# Antibody Fv variants against a Linum S-protein homolog

The target is an S-protein homolog from Linum, the flax genus. The site is a largely hydrophobic surface formed by several strands and their neighbouring loops.

Target sequence: MTTTTTVTAAAWTVAVAVLLTMGWSADGQIVKTTDVTVTNWLSKGQDLTMHCKSKEDDLGEQVLHKLGTFSWHFIPNFFGKTLFFCSFSWDGSGGNRYFDIYVEKRDKDRCTDCKWIVSEVGPCWYNATTAAYDVCYGYKSSLL

Starting heavy and light variable domains: VH: QVQLQQSGTELKKPGASVKISCKATGYSVTDYYTEWIKQRPGHGLEWIGEIELEVNFRNYNENFKGKATFTANTSSNTVYMQLSSLTSEDSAVYYCARAEGFTPFDYWGQGTLVTVSA VL: DIVMTQSQKFMSTSVGDRVSVTCKASQNIEDALAWYQEKPGQSPKTLIYSASTRFSGVPDRFTGSASGTDFTLTITNVQSEDLAEYFCQQYYTFSKTFGGGTKLEIK

Folding the sequences together gives this model.
Amino acid sequence: MTTTTTVTAAAWTVAVAVLLTMGWSADGQIVKTTDVTVTNWLSKGQDLTMHCKSKEDDLGEQVLHKLGTFSWHFIPNFFGKTLFFCSFSWDGSGGNRYFDIYVEKRDKDRCTDCKWIVSEVGPCWYNATTAAYDVCYGYKSSLL
Amino acid sequence: QVQLQQSGTELKKPGASVKISCKATGYSVTDYYTEWIKQRPGHGLEWIGEIELEVNFRNYNENFKGKATFTANTSSNTVYMQLSSLTSEDSAVYYCARAEGFTPFDYWGQGTLVTVSA
Amino acid sequence: DIVMTQSQKFMSTSVGDRVSVTCKASQNIEDALAWYQEKPGQSPKTLIYSASTRFSGVPDRFTGSASGTDFTLTITNVQSEDLAEYFCQQYYTFSKTFGGGTKLEIK
């Protein structure tokens, strides 16, 4: 299933460049912009401390209050190398919990608005087909 | 006072479906998880799954994916579980319960008996 | 899935006794364990959460404890109304699981 992405640029020069890169081949040579959103869904009102990085970007430490969100956007690497990995912690977590919040092989073809809720048990991905957060993962090996 | 009131006994034939209601009083169903539990005579308790309505979170026991579906009517403060393609293995008492999150269930409904027989 | 084992299916005791119901987890679940009581003809009720914390209104003769993956519900000064089936449950993962239950009979 092909995910359609529309890139809109407010800058005059950027809009022209985007149009020149579009194609109509079977794979649809359209520039794809991906958004990732993380929502604090900790059950006892705890603040969520998160820190996400890729090879190229360090998104800095973020502290999210109950139901608070943090979002960022990027253009995935066509060579399948885009990875954002995160640490999560909260009062009572016993240290950091880890999860790869964006993995290009896993996520490129399933979402361009990749929404996650994060709980004590793990993150859950928003499935637009079911309109629910119903794809859930455990945290990776972590320092507990 | 927190209370969960479930719909009454259901008698069904194999292949039919059934929809069990769980009406909450004393709290909003959008503020808590609603849990569903199956109990067959002599088989103890089996967790079916849970729904949380504020973010539309749903989590099903693998054994019940495709069998159970959760819905809600927030204006009536009611959560539903539908069981499809009923067989004799689905004959059981079904409970709804409340949880604050990934916590134990603090209040339970009275149970709904479903009997599936030819 | 995490398997919760209650090795004793039935236990018999007398009013005034001390009895211990056990539950073993197949892996580390920290303290994410609850105990439920189901009396005949009634829906289950929560007794213990976080392995050792009593739920509101639960008599202090019910205590929960843990050692590694071994969890124990201890009932002291057993009363006739403690006739019930007792279940443990882990809530450490998204796939919540119950123990098989222990029926406590009062002589």
């Amino acid at each position: 299933m092909t995910t359609t992405t529309t890139v809109t640029a407010a800058a005059w020069t950027v809009a022209v460049a985007v149009l020149l890169t579009m194609g109509w081949s079977a794979d649809g040579q359209i520039v794809k912009t991906t958004d990732v959103t993380v929502t604090n869904w900790l059950s006892k009102g705890q603040d969520l401390t998160m820190h996400c990085k890729s090879k190229e970007d360090d998104l800095g430490e973020q502290v999210l209050h109950k139901l608070g969100t943090f979002s960022w956007h990027f253009i995935p690497n066509f060579f399948g190398k885009t990875l954002f990995f995160c640490s999560f912690s909260w009062d009572g977590s016993g240290g950091n919990r880890y999860f790869d919040i964006y993995v290009e092989k896993r996520d490129k073809d399933r979402c361009t608005d990749c929404k996650w809720i994060v709980s004590e048990v793990g993150p859950c991905w928003y499935n637009a087909t079911t309109a629910a957060y119903d794809v859930c993962y455990g945290y990776k090996s972590s320092l507990l | 006072q927190v209370q969960l009131q479930q719909s009454g006994t259901e008698l069904k034939k194999p292949g039919a479906s059934v929809k069990i209601s769980c009406k909450a009083t004393g709290y909003s169903v959008t503020d808590y998880y609603t849990e569903w539990i199956k109990q067959r005579p002599g088989h103890g308790l089996e967790w079916i799954g849970e729904i949380e309505l504020e973010v539309n979170f749903r989590n099903y026991n693998e054994n019940f994916k495709g069998k159970a579906t959760f819905t809600a009517n927030t204006s009536s403060n009611t959560v539903y579980m539908q069981l499809s393609s009923l067989t004799s293995e689905d004959s059981a008492v079904y409970y709804c319960a409340r949880a604050e999150g990934f916590t134990p269930f603090d209040y339970w409904g009275q149970g709904t008996l479903v009997t599936v027989s030819a | 899935d995490i398997v919760m084992t209650q090795s004793q299916k039935f236990m018999s005791t007398s009013v005034g006794d001390r009895v211990s119901v056990t539950c073993k987890a197949s892996q580390n679940i920290e303290d994410a364990l609850a105990w439920y009581q189901e009396k005949p003809g009634q829906s289950p009720k929560t007794l213990i959460y976080s392995a050792s914390t009593r739920f509101s209104g639960v008599p202090d003769r019910f205590t929960g404890s843990a050692s590694g993956t071994d969890f124990t519900l201890t009932i002291t000064n057993v009363q006739s109304e403690d006739l019930a089936e007792y279940f443990c449950q882990q809530y450490y993962t998204f796939s919540k699981t119950f123990g098989g239950g222990t029926k406590l009979e009062i002589k």

All structures and outcomes are computed predictions, and none is measured in the laboratory. Numbering is sequential along each chain and follows no antibody scheme. Binder residues are labelled heavy or light.

In the starting model, heavy Y33, E52, V55, F57 and F102 gather around target W41. Heavy N56 and R58 form backbone hydrogen bonds with target Y133, and light F94 covers a patch around target C124. Each variant is made from, and compared with, the best design so far, called the reference.

## Heavy F to L at position 102

Heavy F102, in CDR-H3, lies against target W41, S119 and V121. With leucine here, predicted affinity comes out far behind the reference. The variant cannot be placed reliably on the target, so its contacts are unknown. Leucine keeps the hydrophobic character, which suggests that the ring's size or flatness matters.

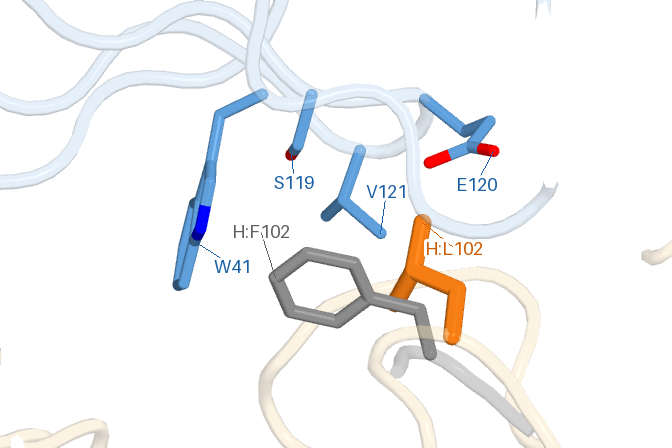
Heavy F to L at position 102, overlaid on the reference pose, with the old side chain gray, the new one orange and target W41, S119, E120 and V121 blue. In every panel, a dashed line is a polar contact in that particular model; a bond that most other predictions lack is treated as absent in the text.

## Heavy N to Y at position 56

In CDR-H2, heavy N56 hydrogen-bonds to the backbone of target A131, touches A132 and pairs backbones with Y133. Modelled binding by the tyrosine variant trails that of the reference. Only the backbone pairing survives, probably because tyrosine cannot place a polar group where the short amide sits.

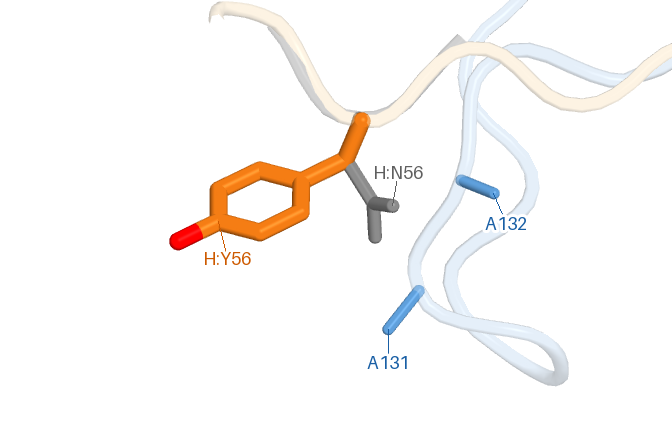
Heavy N to Y at position 56, beside target A131 and A132.

## Heavy F to Y at position 57

This mutation adds a hydroxyl to the CDR-H2 ring that rests on target W41, I117 and C124. The predicted effect on binding is neutral, and the reference stays. Tyrosine keeps those contacts and also reaches target Y133, so the shared ring appears to do the useful work.

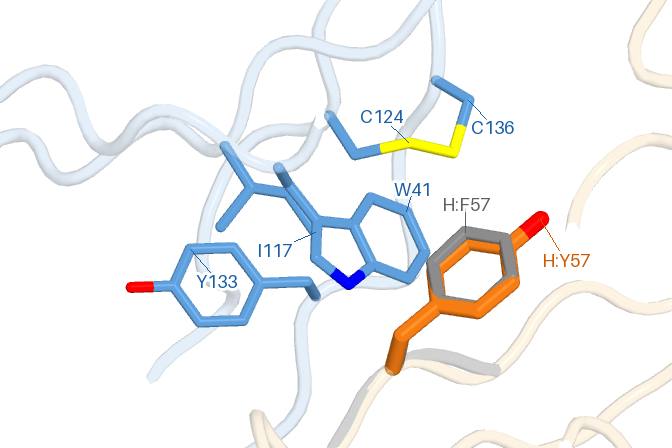
Heavy F to Y at position 57, with target W41, I117, C124, Y133 and C136.

## Heavy P to A at position 104

Heavy P104, in CDR-H3, makes no lasting contact with the target. The alanine variant's predicted affinity rises above the reference, and the mutation is carried forward. Alanine makes no lasting contact either, so contacts do not explain the gain. Releasing proline's backbone constraint may help the loop position heavy F102.

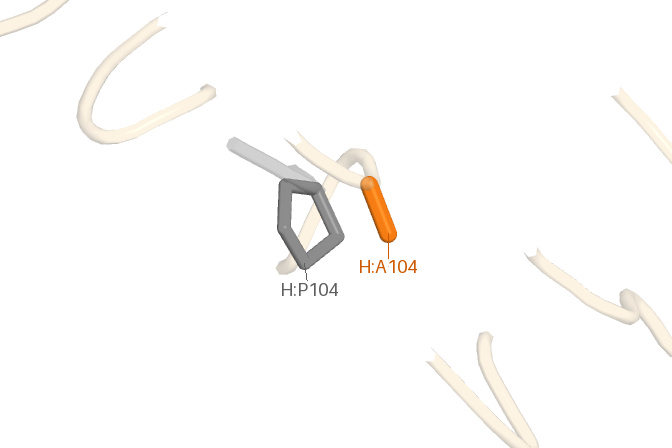
Heavy P to A at position 104, with no target residue near enough to draw.

## Heavy S to T at position 28

Threonine adds a methyl group to heavy S28, a CDR-H1 residue outside the interface. Computed affinity is essentially unchanged, and serine stays. The new side chain also finds no steady partner, which probably explains the indifference.

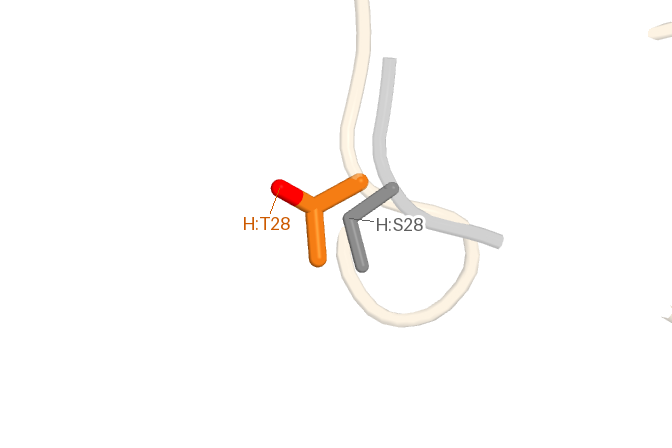
Heavy S to T at position 28, with no target residue in drawing range.

## Heavy V to I at position 29 and Y to F at 33; light T to N at 53

In the reference, heavy Y33 of CDR-H1 only grazes target W41, while heavy V29 and light T53 (CDR-L2) have no stable target contacts. The variant's predicted hold on the target is much firmer, and all three mutations are carried forward.

Heavy F33 now sits against target W41, and the other two positions remain uninvolved. Losing the hydroxyl may let the ring settle closer, but the gain cannot be assigned to any one mutation.

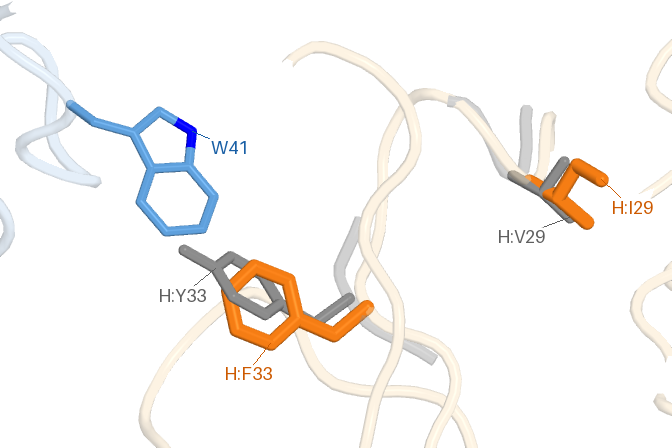
Heavy Y to F at position 33 and V to I at position 29, with target W41.

## Light F to M at position 94

Light F94, in CDR-L3, covers target V121, G122, C124, C136 and Y137. Set against the reference, the methionine variant comes out far behind in predicted affinity. Methionine reaches all of these except target Y137. The large penalty suggests that a flexible chain covers this patch less well than a broad, rigid ring.

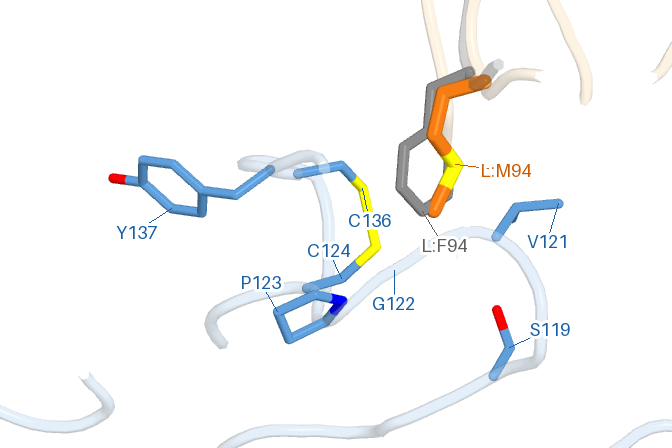
Light F to M at position 94, with target S119, V121, G122, P123, C124, C136 and Y137.

## Heavy F to H at position 33

Histidine puts a smaller, polar ring where heavy F33 meets target W41. Modelled binding surpasses that of the reference, and this variant takes its place. Heavy H33 keeps the tryptophan contact, and heavy V55 gains one with target I117. A compact ring may leave CDR-H2 more room to settle onto the target.

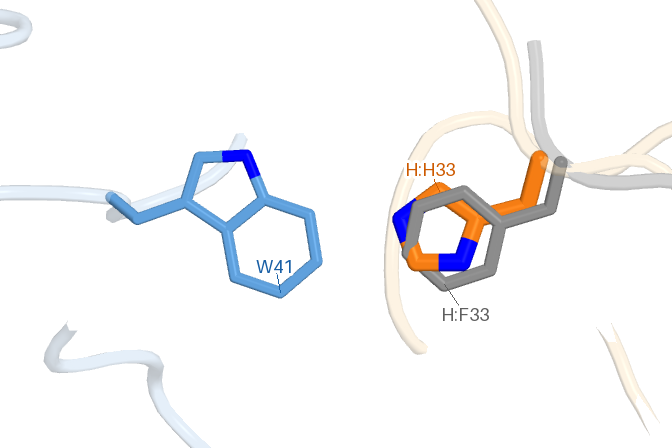
Heavy F to H at position 33, beside target W41.

## Heavy F to K at position 57

Heavy F57 now contacts target W41, I117, C124 and C136. With lysine here, the computed binding outlook is strongly negative. No dependable arrangement of the complex emerges. The likely cause is the loss of the ring together with the cost of burying a charge among nonpolar side chains.

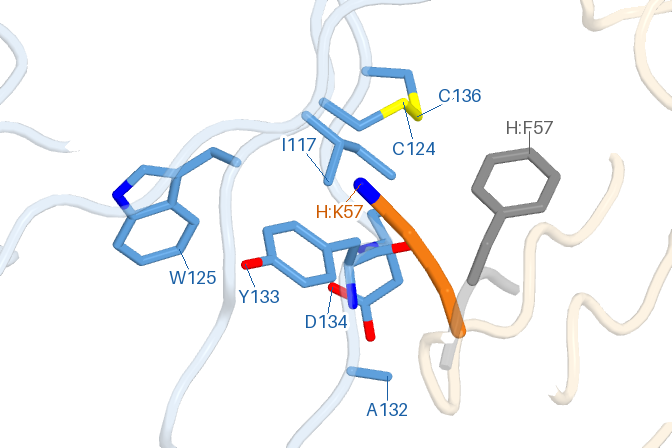
Heavy F to K at position 57, overlaid on the reference pose, with target I117, C124, W125, A132, Y133, D134 and C136.

## Heavy E to D at position 52, N to R at 56 and T to Y at 103

Heavy E52 leans on target W41, heavy N56 engages target A131 through Y133, and heavy T103 has no regular partner. The variant's affinity is predicted to sink below the reference.

Heavy D52 still meets target W41, and heavy R56 keeps the hydrogen bonds but shifts its packing from target A132 to A131. Heavy Y103 reaches target S43, K44 and E120, hydrogen-bonding to the last. Heavy E54 gains a hydrogen bond to target W41 and heavy E100 a salt bridge to target K44, while heavy F57 loses target C136. The added polar contacts may fail to repay disturbed hydrophobic packing, though no single mutation can be blamed.

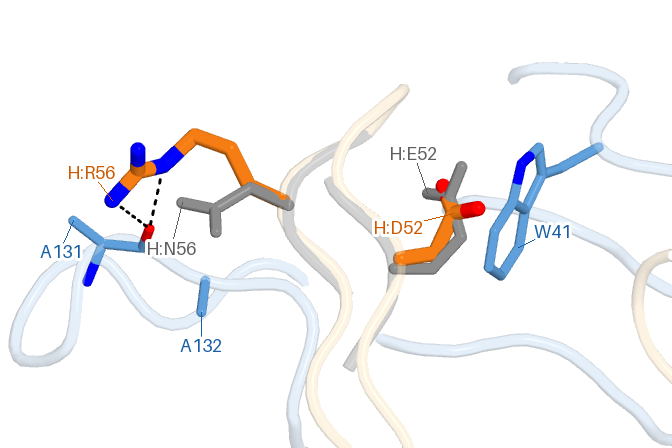
Heavy N to R at position 56 and E to D at position 52, with target W41, A131 and A132.

## Light Y to S at position 92, T to G at 93 and F to S at 94

Light Y92 and T93 only brush target V121, while light F94 spans the patch that includes target C124 and Y137. Predicted affinity is greatly reduced. Light S92 and G93 still brush target V121, but light S94 retains only that residue, and heavy F57 loses target C136. Removal of the light F94 ring is a plausible cause, given the methionine result, although this variant does not isolate it.

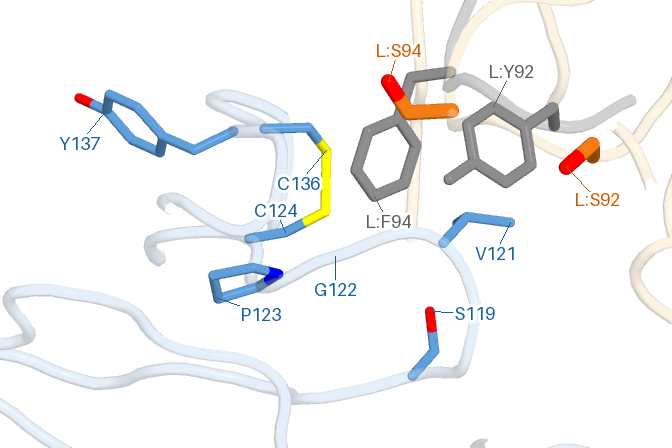
Light F to S at position 94 and Y to S at position 92, with target S119, V121, G122, P123, C124, C136 and Y137.

## Heavy F to V at position 57

A short, branched side chain replaces the ring that bridges target W41, I117, C124 and C136. Judged against the reference, the modelled hold is much looser. Valine only skims target I117 and Y133. Heavy V55 gains target Y133, but heavy H33 loses target W41 and heavy E54 loses target L67. Valine seems too small to fill the space, and the surrounding interface shifts.

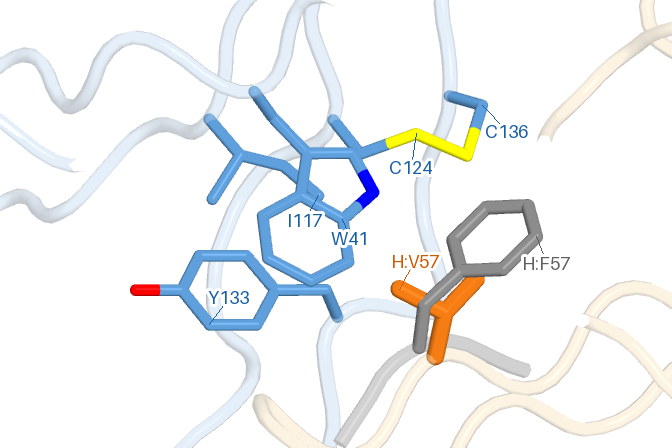
Heavy F to V at position 57, with target W41, I117, C124, Y133 and C136.

## Heavy F to N at position 57; light E to Q at 30 and T to A at 93

Heavy F57 occupies the hydrophobic patch beside target W41, light E30 of CDR-L1 forms a salt bridge with target R97, and light T93 grazes target V121. Predicted affinity comes out far behind the reference, and the variant's placement is uncertain. Losing the ring, the charge pair or both could be responsible.

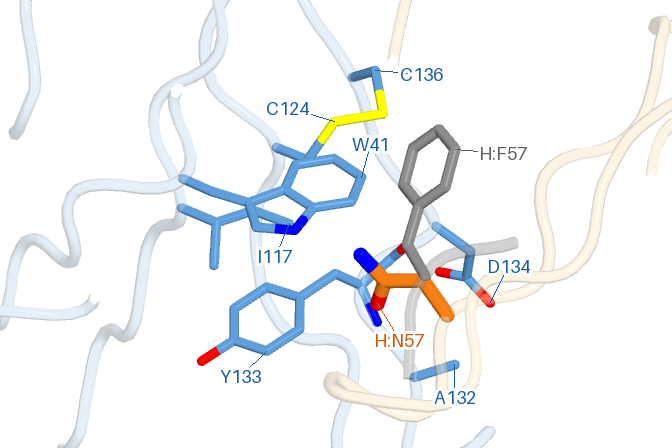
Heavy F to N at position 57, overlaid on the reference pose, with target W41, I117, C124, A132, Y133, D134 and C136.

## Heavy H to Y at position 33, V to M at 55 and N to G at 56

Heavy H33 touches target W41, heavy V55 touches target W41 and I117, and heavy N56 bonds to target A131 and Y133. Modelled binding trails the reference by a wide margin, with no trustworthy structure to inspect. Larger residues may crowd the tryptophan, and glycine removes the amide and may loosen the loop, but these effects cannot be separated.

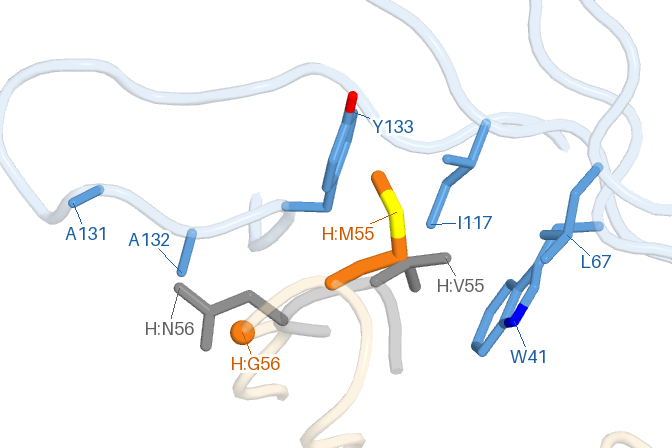
Heavy V to M at position 55 and N to G at position 56, overlaid on the reference pose, with target W41, L67, I117, A131, A132 and Y133.

## Light Y to F at position 92

This mutation removes the hydroxyl from light Y92, which makes only glancing contact with target V121. The expected effect on binding is neutral, and tyrosine stays. Phenylalanine makes the same marginal contact, suggesting that the hydroxyl contributes little.

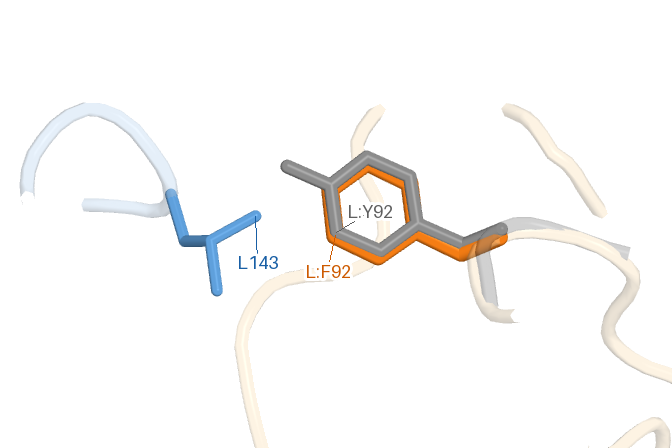
Light Y to F at position 92, with target L143.

## Heavy E to Q at position 52, F to L at 57 and G to F at 101

Heavy E52 and F57 both rest on target W41, the ring also covering target I117, C124 and C136, while heavy G101 skims target S43. Predicted affinity sinks far below the reference, and the binding geometry is unresolved. Leucine may underfill the ring's space, or the added CDR-H3 bulk may clash, and the lost charge could also contribute.

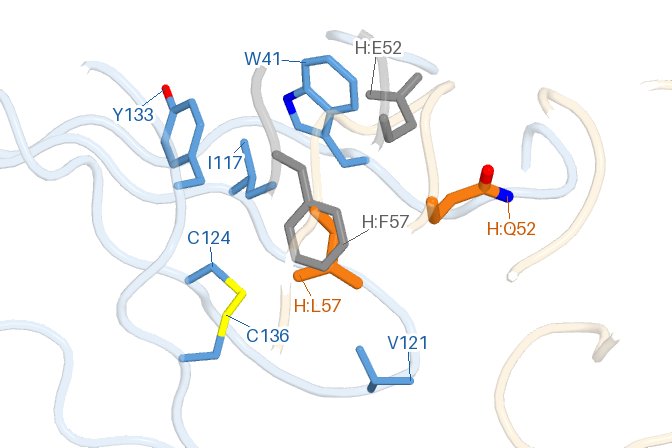
Heavy F to L at position 57 and E to Q at position 52, with target W41, I117, V121, C124, Y133 and C136.

## Heavy V to Y at position 55 and F to A at 57; light T to S at 93

Heavy V55 and F57 share target W41 and I117, and light T93 lies at the edge of target V121. Computed affinity is sharply reduced, and no reliable complex is predicted. A ring at heavy position 55 apparently cannot replace the one removed from 57, although the individual effects are unknown.

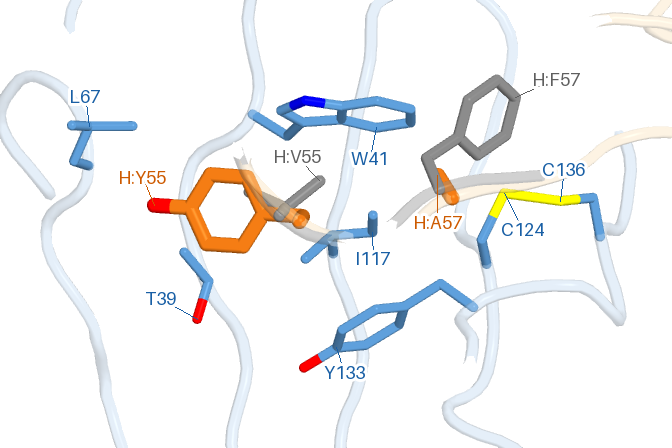
Heavy V to Y at position 55 and F to A at position 57, with target T39, W41, L67, I117, C124, Y133 and C136.

## The final design and the target's preferences

The best design combines heavy V to I at position 29, Y to H at position 33 and P to A at position 104 with light T to N at position 53. Its predicted binding is far better than that of the starting design, and its interface is modelled with confidence.

Final sequences: VH: QVQLQQSGTELKKPGASVKISCKATGYSITDYHTEWIKQRPGHGLEWIGEIELEVNFRNYNENFKGKATFTANTSSNTVYMQLSSLTSEDSAVYYCARAEGFTAFDYWGQGTLVTVSA VL: DIVMTQSQKFMSTSVGDRVSVTCKASQNIEDALAWYQEKPGQSPKTLIYSASNRFSGVPDRFTGSASGTDFTLTITNVQSEDLAEYFCQQYYTFSKTFGGGTKLEIK

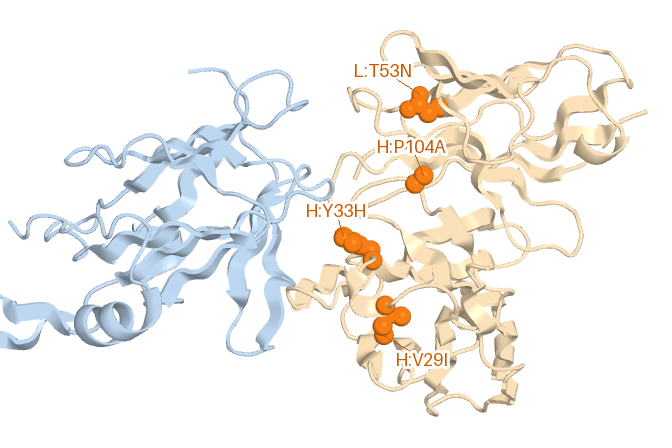
The final complex, with the target pale blue, the binder pale orange and side chains that differ from the start as orange spheres.

The predictions favor a binder built around aromatic side chains at heavy 57, heavy 102 and light 94. Heavy 57 takes phenylalanine or tyrosine against target W41, I117 and C124. Heavy F102 covers target W41, S119 and V121, and light F94 covers target V121, G122, C124, C136 and Y137.

Around this core, the predictions favor a compact histidine ring at heavy 33, alanine over proline at heavy 104, and asparagine at heavy 56, where CDR-H2 pairs with the backbone of target Y133. Heavy E52 and V55 and the salt bridge from light E30 to target R97 are retained, but none is tested alone. Conservative changes at heavy 28 and light 92 make little difference.

The main change to avoid is replacing a core ring with a nonaromatic side chain, even a hydrophobic one. Extra polar contacts at the rim do not guarantee better predicted binding, so preserving the aromatic packing and the CDR-H2 hydrogen bonds comes first.